The starting design is an antibody Fv that rests against helices and loops of its target, 2-iminobutanoate/2-iminopropanoate deaminase from Pseudomonadota. Nothing here is measured experimentally: structures and binding effects alike are computational predictions.

Target: MERRFIEGTWQKKNRAFSPAVITKDGTTIWLAGHEAIHDDYGETLAGDFDAQTHQAFKLLTATLSETGGKLTNLVTMTVYILDARYGDNFIKIRKKYFENFPASALLTVSGFAHPDMMVEIQGIAVINDS

Starting design: VH: QVQLVESGGGVVQPGRSLRLSCAASGFKFDLYDMHWVRQAPGKGLEWVALISVDGSRKYYSDSVKGRFTISRDNSKNTLYLQLKSLRPDDTAVYYCVGKPFLSPSPALEHWGQGTLVTVSS VL: DIQMTQSPSSLSASIGDRVTITCRASRHIGNKLNWYQHKPGRAPKLLIYEASKLQAGVPSRFSGSGSGTDFTFTISSLQPEDFATYYCQQDLRVPLAFGGGTKVDIK

Predicted complex (target, then binder):
């Protein structure tokens, strides 16, 4: 399986996404939305957008590990946030998790399935056939 | 090569303050929850404090709560512990410890060699 | 807070012996229990995580079992380099907690 990341403008690079990702062959993994309102110790993350974002990436990594993949196998993500003011926070955090950025849409929504949720991440990964 | 190097230990009088530092290298420091663990002479390991990957969440043992402050500077790959109102029973070797945030099964994985704090008159 | 009770506090054994150490949590912790080795003058070392999983690079003579409140750590054939103090640690809730330690001495 090969992946090619289409290079975006300097503005798109600053927002940590690729305009497109090209894949050939491989196993496609269709991911549900991932979110977290508690940390690993059961403490609430209500009101803490950054902590919820980090925890959502951790949960994605765990799900991908069960499939034989890793977070860097994401080819695209759709990101839902509660308020546009958190968009820059999300971008700053996403930069920590990727060297080659997935395709992305980042959308503000009016709410989530739980009142404490502030962010949810859904995506598609592609891994090598075994 | 993973390294955690503590510094700032020494001999101090009761009631005084110290600041411990821990320099990290060889891993993505900002993807690790960081901990302090101490061992008093002749005693077992005691968990002291933890700070989350982005520094926003901090947790302390009851024995140090209100006296110690954990912090981190991810731009410098450095963990800190500010020790205030020191008591003789705070005398211990203090270990800097890394717990990987993204590991499927995280545990206290990376340990420094420790720095000795002695609190005596 | 979760209390960890470790036994025995010390033991003496000969090279080649099977060594068993137990750890009990004051409440159910599932599999959130880790085991560490600590030698004098050295940093502690992670051996076992999630009650039974062997850390990479750790010899297979080390093993762990149990869930819930009762956990066991075993060295199947004690080697000279296994002289150390061993600690269990709960990883479910803050504040985190270690057991009191088990010092393993050679007879």
């Amino acid at each position: 399986m090969e992946r090619r990341f289409i290079e975006g403008t300097w503005q798109k690079k600053n927002r940590a996404f690729s305009p497109a990702v090209i894949t050939k062959d491989g196993t496609t993994i269709w991911l549900a939305g991932h979110e977290a309102i508690h940390d690993d110790y059961g403490e609430t993350l209500a009101g803490d957008f950054d902590a919820q974002t980090h925890q959502a990436f951790k949960l994605l990594t765990a799900t991908l590990s069960e499939t034989g993949g890793k977070l860097t196998n994401l080819v695209t993500m759709t990101v839902y946030i509660l308020d546009a003011r958190y968009g820059d926070n999300f971008i700053k955090i996403r930069k920590k998790y990727f060297e080659n950025f997935p395709a992305s849409a980042l959308l503000t929504v009016s709410g989530f399935a739980h009142p404490d949720m502030m962010v949810e991440i859904q995506g598609i990964a592609v891994i090598n056939d075994s | 090569q993973v390294q955690l190097v503590e510094s700032g230990g020494g001999v101090v009088q009761p009631g005084r303050s110290l600041r411990l530092s821990c320099a990290a290298s060889g891993f993505k420091f900002d993807l690790y929850d960081m901990h302090w663990v101490r061992q008093a002479p002749g005693k077992g390991l005691e968990w002291v404090a933890l700070i989350s990957v982005d520094g926003s969440r901090k947790y302390y043992s009851d024995s140090v709560k209100g006296r110690f402050t954990i912090s981190r500077d991810n731009s410098k790959n450095t963990l800190y512990l500010q020790l205030k109102s020191l008591r003789p029973d705070d005398t211990a070797v203090y270990y800097c410890v890394g717990k990987p945030f993204l590991s499927p099964s995280p545990a206290l994985e990376h340990w420094g060699q420790g720095t000795l704090v002695t609190v005596s008159s | 807070d979760i209390q960890m009770t470790q036994s025995p506090s010390s033991l003496s054994a000969s090279i080649g012996d099977r060594v068993t150490i137990t750890c009990r949590a004051s409440r159910h912790i599932g599999n959130k229990l880790n085991w560490y080795q600590h030698k004098p003058g050295r940093a502690p070392k992670l051996l076992i995580y999630e009650a039974s999983k062997l850390q990479a690079g750790v010899p297979s003579r080390f093993s762990g079992s149990g869930s819930g409140t009762d956990f066991t750590f075993t060295i199947s054939s004690l080697q000279p380099e296994d002289f150390a103090t061993y600690y269990c640690q709960q990883d479910l809730r803050v504040p985190l907690a270690f057991g009191g330690g088990t010092k393993v001495d050679i007879k």

Numbering is sequential along each chain. Heavy-chain CDR1 and CDR3 lie on the target's helices, near Lys58 and Tyr97, while CDR2 faces His54 and an acidic loop. Both chains meet that loop's Tyr41. Each variant is compared with the parent sequence, the best design so far.

## Heavy-chain Leu102Gln

Heavy-chain Leu102 packs against target Lys58, Thr61 and Tyr97. Does Leu102Gln leave the target bound more firmly than the parent sequence does?

No, far less firmly, the prediction says. Glutamine hydrogen-bonds to Thr61 and still meets Tyr97, but loses Lys58. A polar amide probably substitutes poorly for leucine's nonpolar bulk.

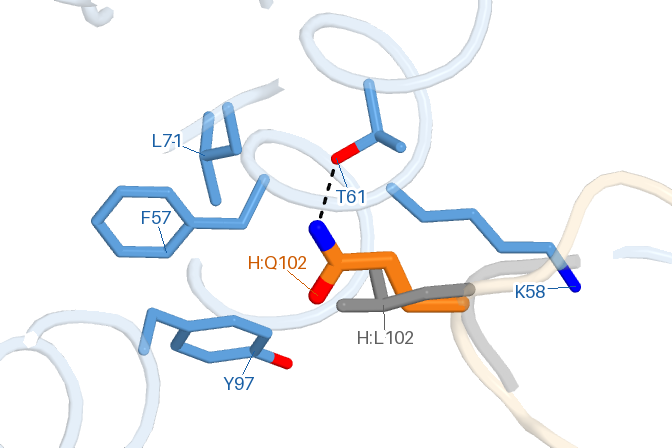
Heavy-chain Leu102Gln near target Lys58, Thr61 and Tyr97, with the old side chain gray, the new one orange and target residues blue. These views use one predicted model apiece and draw its polar contacts as dashes; the text follows the consensus of the predictions, so the two can differ.

## Heavy-chain Tyr59Gly

Heavy-chain Tyr59 hydrogen-bonds to target Asp39 and leans on Glu43. How would Tyr59Gly change the interaction?

The model suggests little change, so the parent stays. Glycine makes no lasting contact, while light-chain Asp91 gains a hydrogen bond to target Tyr41. The tyrosine's contacts may be worth little, or may be compensated.

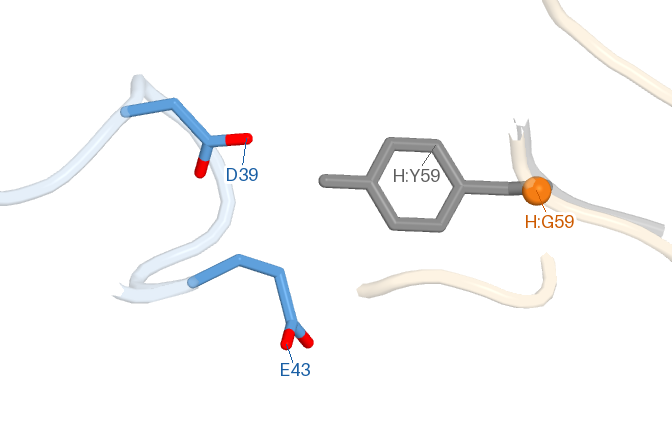
Heavy-chain Tyr59Gly beside target Asp39 and Glu43.

## Heavy-chain His35Met, light-chain Arg93Tyr and Leu96Trp

Light-chain Leu96 presses on target Tyr41. Heavy-chain His35 grazes that ring, and light-chain Arg93 grazes it and Gly42. Are His35Met, Arg93Tyr and Leu96Trp together harmful or helpful?

Harmful, by prediction. Trp96 still meets Tyr41, but Met35 and Tyr93 find no stable contact, and heavy-chain Asp33, though now hydrogen-bonded to Tyr41, sits near target Asp40. Crowding or repulsion could be responsible, and no single mutation can be blamed.

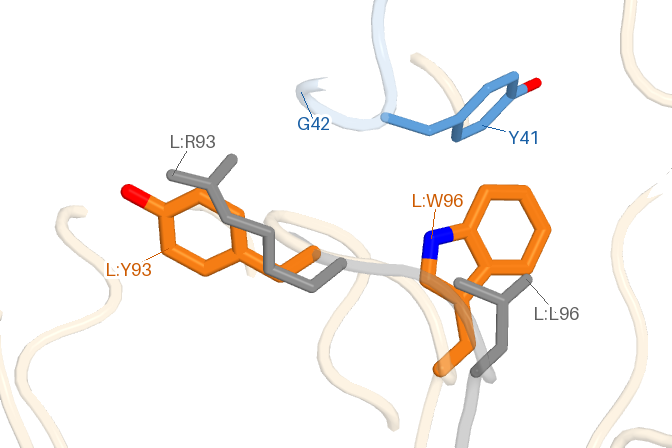
Light-chain Leu96Trp and Arg93Tyr near target Tyr41 and Gly42.

## Heavy-chain Arg57Tyr

Heavy-chain Arg57 forms a salt bridge with target Asp48, hydrogen-bonds to the Thr44 backbone and lies against Leu45. In the computational model, does Arg57Tyr tighten or loosen the complex?

It loosens the modelled complex. Tyrosine packs against Asp39, Leu45 and Ala51, but gives up the salt bridge and hydrogen bond. This acidic loop seems better served by a positive charge than by a ring.

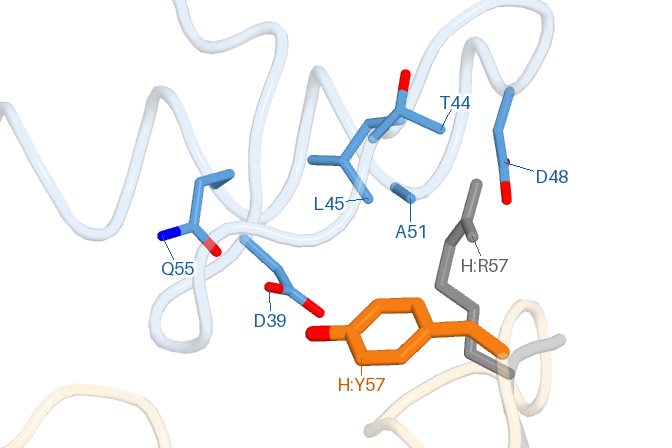
Heavy-chain Arg57Tyr among target Asp39, Thr44, Leu45, Asp48 and Ala51.

## Heavy-chain Leu31Phe

Heavy-chain Leu31 rests on target Tyr97. How would binding shift with Leu31Phe?

It is predicted to strengthen, and this variant becomes the parent sequence. Phenylalanine keeps Tyr97 and also reaches Lys96. Its broad ring probably covers more nonpolar surface, which lysine's hydrocarbon stem can supply.

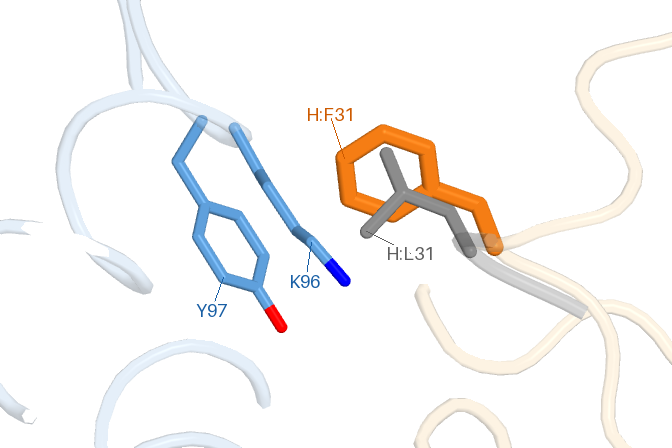
Heavy-chain Leu31Phe beside target Lys96 and Tyr97.

## Heavy-chain Leu50Trp and Leu102Ser, light-chain Leu96Ile

Heavy-chain Leu50 and light-chain Leu96 both contact target Tyr41, while heavy-chain Leu102 sits against Lys58, Thr61 and Tyr97. Do Leu50Trp, Leu102Ser and Leu96Ile hold the target more firmly than the parent does?

No, less firmly in the model. Trp50 and Ile96 keep Tyr41, but Ser102 only brushes Lys58 and Thr61. Lost packing at 102 is a plausible cause, though this variant does not isolate it.

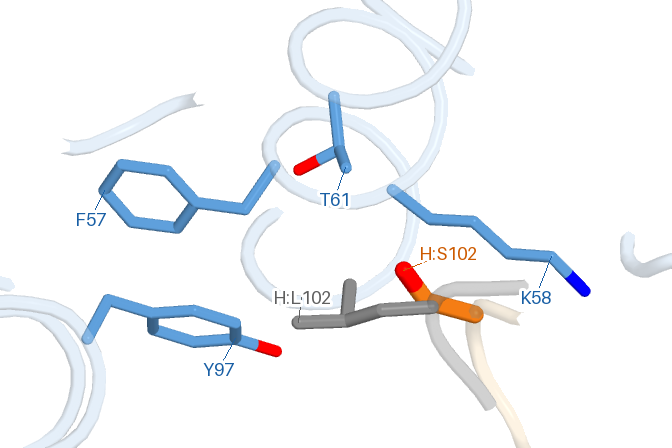
Heavy-chain Leu102Ser near target Lys58, Thr61 and Tyr97.

## Heavy-chain Asp30Glu, Ser103Ala and Pro104Lys

Heavy-chain Asp30, Ser103 and Pro104 only skim target Lys96, Lys58 and Ser65, respectively. How would Asp30Glu, Ser103Ala and Pro104Lys change the interaction?

The predicted interaction is much the same, and none is kept. Glu30 and Lys104 remain marginal, and Ala103 has no steady partner. Heavy-chain Arg57 adds a salt bridge to target Asp39 without evident benefit. These positions seem peripheral.

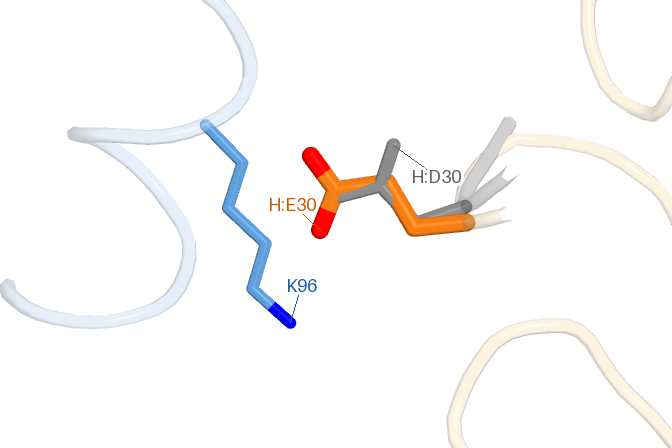
Heavy-chain Asp30Glu near target Lys96.

## Heavy-chain Asp30Glu

Heavy-chain Asp30 has only glancing contact with target Lys96. Is Asp30Glu alone harmful or helpful?

Neither, according to the computation, so Asp30 stays. Glutamate keeps the charge and adds length, yet comes no more firmly against Lys96, which likely explains the tie.

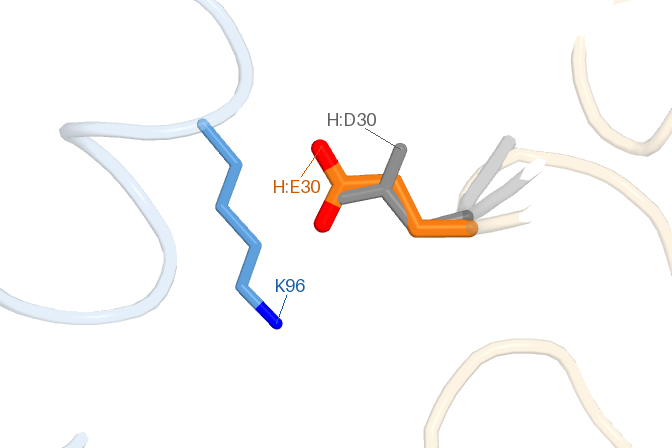
Heavy-chain Asp30Glu, as a single mutation, beside target Lys96.

## Heavy-chain Phe31Val

Heavy-chain Phe31 spans target Lys96 and Tyr97. Does Phe31Val tighten or loosen the modelled complex?

It loosens the modelled complex greatly. Valine retains only Tyr97, and a new hydrogen bond from heavy-chain Lys28 to the Lys96 backbone does not make up the loss. Though nonpolar, valine is probably too short to fill this space.

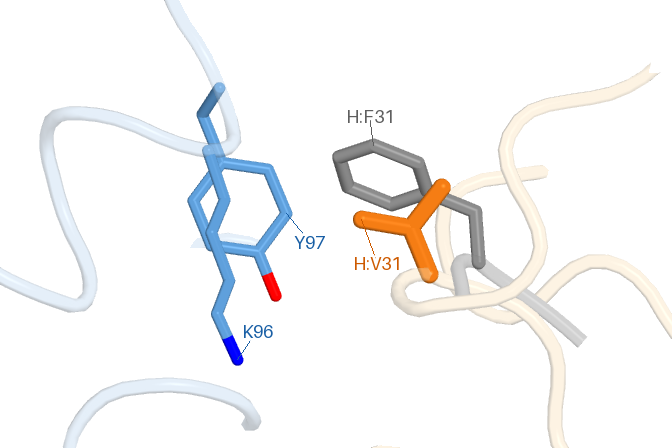
Heavy-chain Phe31Val near target Lys96 and Tyr97.

## Heavy-chain Phe31Leu and Ser56Tyr, light-chain Leu92Glu

Heavy-chain Phe31 covers target Lys96 and Tyr97. Heavy-chain Ser56 is just within reach of Asp48 and Ala51, as light-chain Leu92 is of Asp40 and Tyr41. How would binding shift with Phe31Leu, Ser56Tyr and Leu92Glu?

It is expected to weaken. Leu31 loses Lys96, Tyr56 finds no lasting partner, and Glu92 stays at the fringe. The result fits the earlier preference for phenylalanine, but the other mutations may contribute.

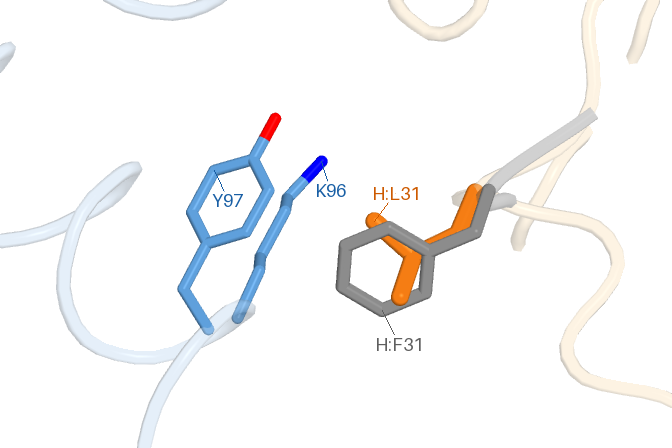
Heavy-chain Phe31Leu beside target Lys96 and Tyr97.

## Heavy-chain Leu102Gln with Phe31 present

In the parent, which now carries Phe31, heavy-chain Leu102 still meets target Lys58, Thr61 and Tyr97. Does Leu102Gln bind the target more firmly in this setting?

No, the prediction is again far weaker. Glutamine merely grazes Lys58, and heavy-chain Phe101 loses its backbone hydrogen bond to that lysine. Leucine's nonpolar packing may also help seat the surrounding loop.

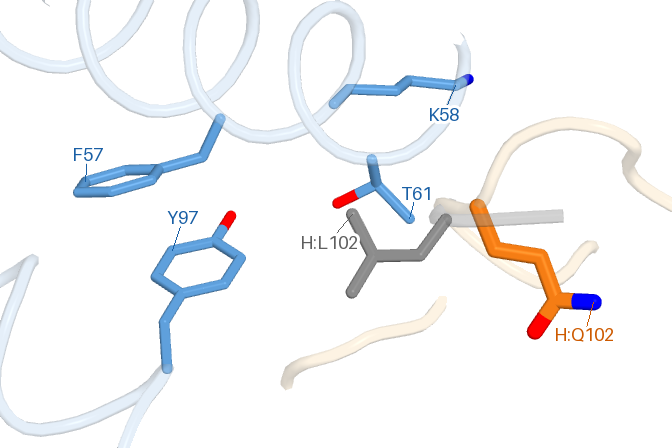
Heavy-chain Leu102Gln near target Phe57, Lys58, Thr61 and Tyr97.

## Heavy-chain Phe31Thr

The ring of heavy-chain Phe31 lies against target Lys96 and Tyr97. How would Phe31Thr change the interaction?

It would weaken it sharply, the model predicts. Threonine holds neither residue. It shares valine's short, branched shape and adds a hydroxyl, so it probably lacks both reach and nonpolar surface.

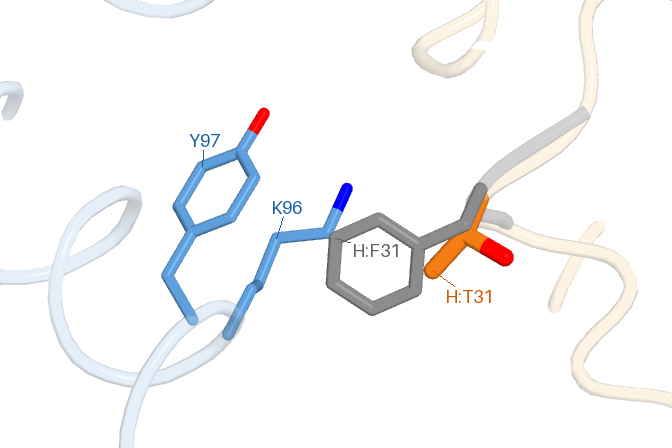
Heavy-chain Phe31Thr near target Lys96 and Tyr97.

## Light-chain Leu92Ile

Light-chain Leu92 makes only faint contact with target Asp40 and Tyr41. Is Leu92Ile harmful or helpful?

Neither, as computed, and the parent stays. Isoleucine is just as loosely engaged. Exchanging similar side chains at the rim presumably changes little that the target encounters.

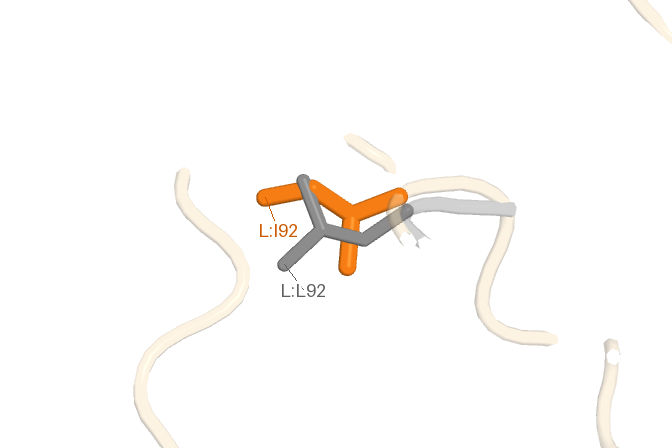
Light-chain Leu92Ile, with no target residue near enough to be drawn.

## Heavy-chain Pro106Leu

Heavy-chain Pro106, in CDR3, brushes target Lys58. In the model, does Pro106Leu tighten or loosen the complex?

It tightens the modelled complex, and the mutation is carried forward. Leucine packs against target Asp40 and Tyr41. Heavy-chain Ser103 gains a backbone hydrogen bond to Lys58, and Asp30 a salt bridge to Lys96, although heavy-chain Lys99 loses its hydrogen bond to Tyr41 and nears the like-charged Lys58. Both the added packing and release from proline's rigid backbone may help.

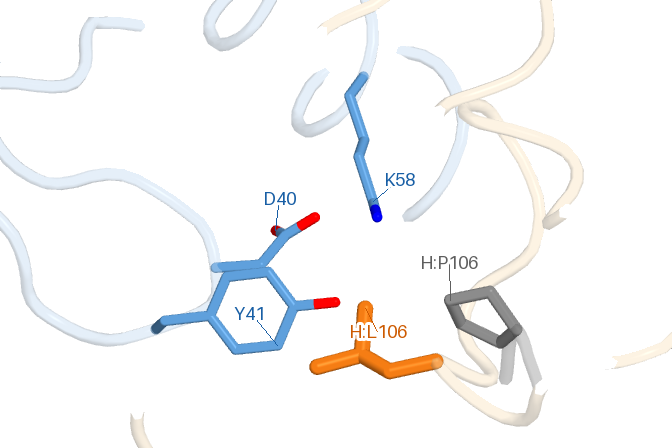
Heavy-chain Pro106Leu with target Asp40, Tyr41 and Lys58.

## Light-chain Asp91Leu

Light-chain Asp91 only skirts target Tyr41. How would binding shift with Asp91Leu?

Predicted binding hardly shifts, so the mutation is dropped. Leucine grazes target Asp40 instead. In the heavy chain, Asp33 picks up Tyr41 as Leu106 lets go of it, and Arg57 pairs with Asp39. These gains and losses may cancel.

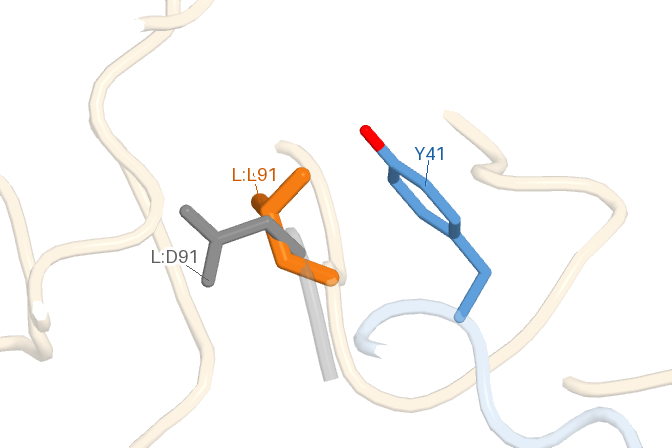
Light-chain Asp91Leu near target Tyr41.

## Heavy-chain Asp30Glu, Phe31Leu and Asp54Ser

Heavy-chain Asp30 now forms a salt bridge with target Lys96, and Phe31 covers Lys96 and Tyr97. Heavy-chain Asp54 packs against target His54, close to the similarly charged Asp50. Do Asp30Glu, Phe31Leu and Asp54Ser leave the target more firmly bound?

Yes, more firmly by prediction, and all three enter the parent sequence. Glu30 touches Lys96 without the salt bridge, Leu31 reaches both Lys96 and Tyr97, and Ser54 only skims Asp50 and His54. Heavy-chain Lys28 also hydrogen-bonds to the Lys96 backbone, and Phe101 gains target Gln55. Since Glu30 was neutral earlier and Leu31 trailed phenylalanine, relief of repulsion at 54 is a plausible explanation, but no variant tests it alone.

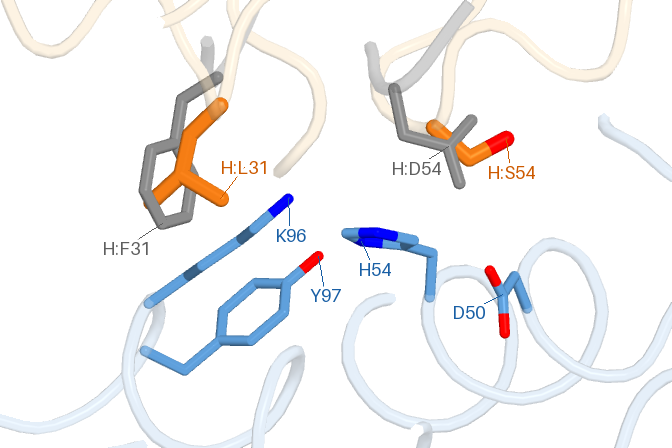
Heavy-chain Phe31Leu and Asp54Ser with target Asp50, His54, Lys96 and Tyr97.

## Heavy-chain Leu102Ala

Heavy-chain Leu102 remains against target Lys58, Thr61 and Tyr97. How would Leu102Ala change the interaction?

It is predicted to weaken it severely. Alanine keeps only Lys58, while heavy-chain Ser103 loses its backbone hydrogen bond and Leu106 leaves target Asp40. Alanine is nonpolar, so size appears to matter here as well.

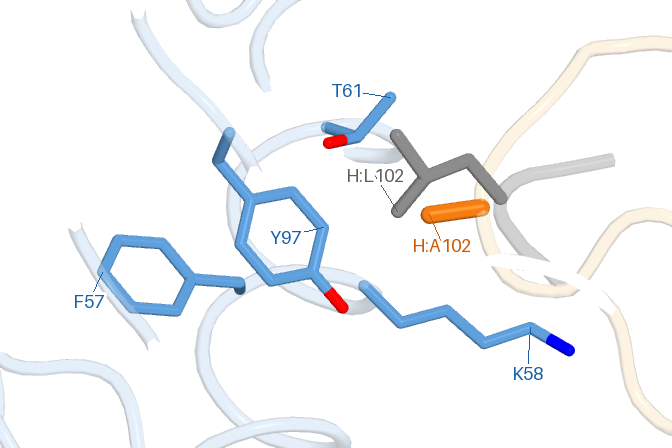
Heavy-chain Leu102Ala near target Lys58, Thr61 and Tyr97.

## What the predictions favor

The best design differs from the start by heavy-chain Asp30Glu, Asp54Ser and Pro106Leu, with position 31 back at leucine. It is predicted to bind far better than the start, through a confidently modelled interface.

Final design: VH: QVQLVESGGGVVQPGRSLRLSCAASGFKFELYDMHWVRQAPGKGLEWVALISVSGSRKYYSDSVKGRFTISRDNSKNTLYLQLKSLRPDDTAVYYCVGKPFLSPSLALEHWGQGTLVTVSS VL: DIQMTQSPSSLSASIGDRVTITCRASRHIGNKLNWYQHKPGRAPKLLIYEASKLQAGVPSRFSGSGSGTDFTFTISSLQPEDFATYYCQQDLRVPLAFGGGTKVDIK

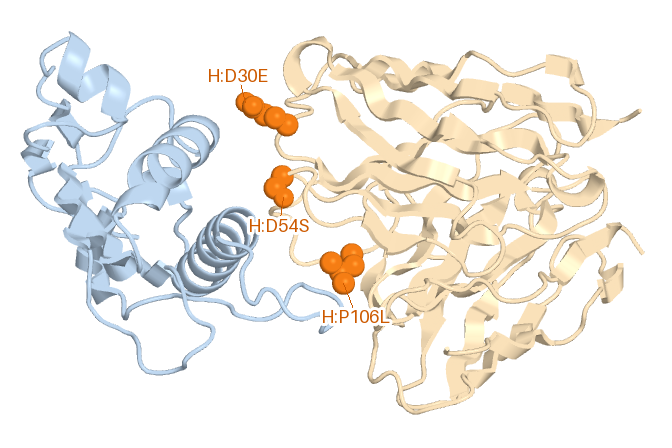
The final complex, with the target pale blue, the binder pale orange and side chains that differ from the start as orange spheres.

The predictions favor substantial nonpolar side chains on the target's helical patch around Lys58, Thr61, Lys96 and Tyr97. Heavy-chain 102 does best as leucine, and 31 suits phenylalanine or, in the final setting, leucine. Short or polar replacements at either position fare poorly.

Along the target's acidic loop, they favor arginine at heavy-chain 57, paired with Asp48, and leucine at heavy-chain 106, against Asp40 and Tyr41. A small neutral residue at heavy-chain 54 may be preferable to an acid facing target Asp50. Heavy-chain 30 and 59 and light-chain 91 and 92 tolerate the single mutations tried, while combinations placing tryptophan beside Tyr41 bring no predicted gain. Above all, the models argue against trading the nonpolar packing at heavy-chain 31 and 102 for small or polar side chains, even when a new hydrogen bond appears.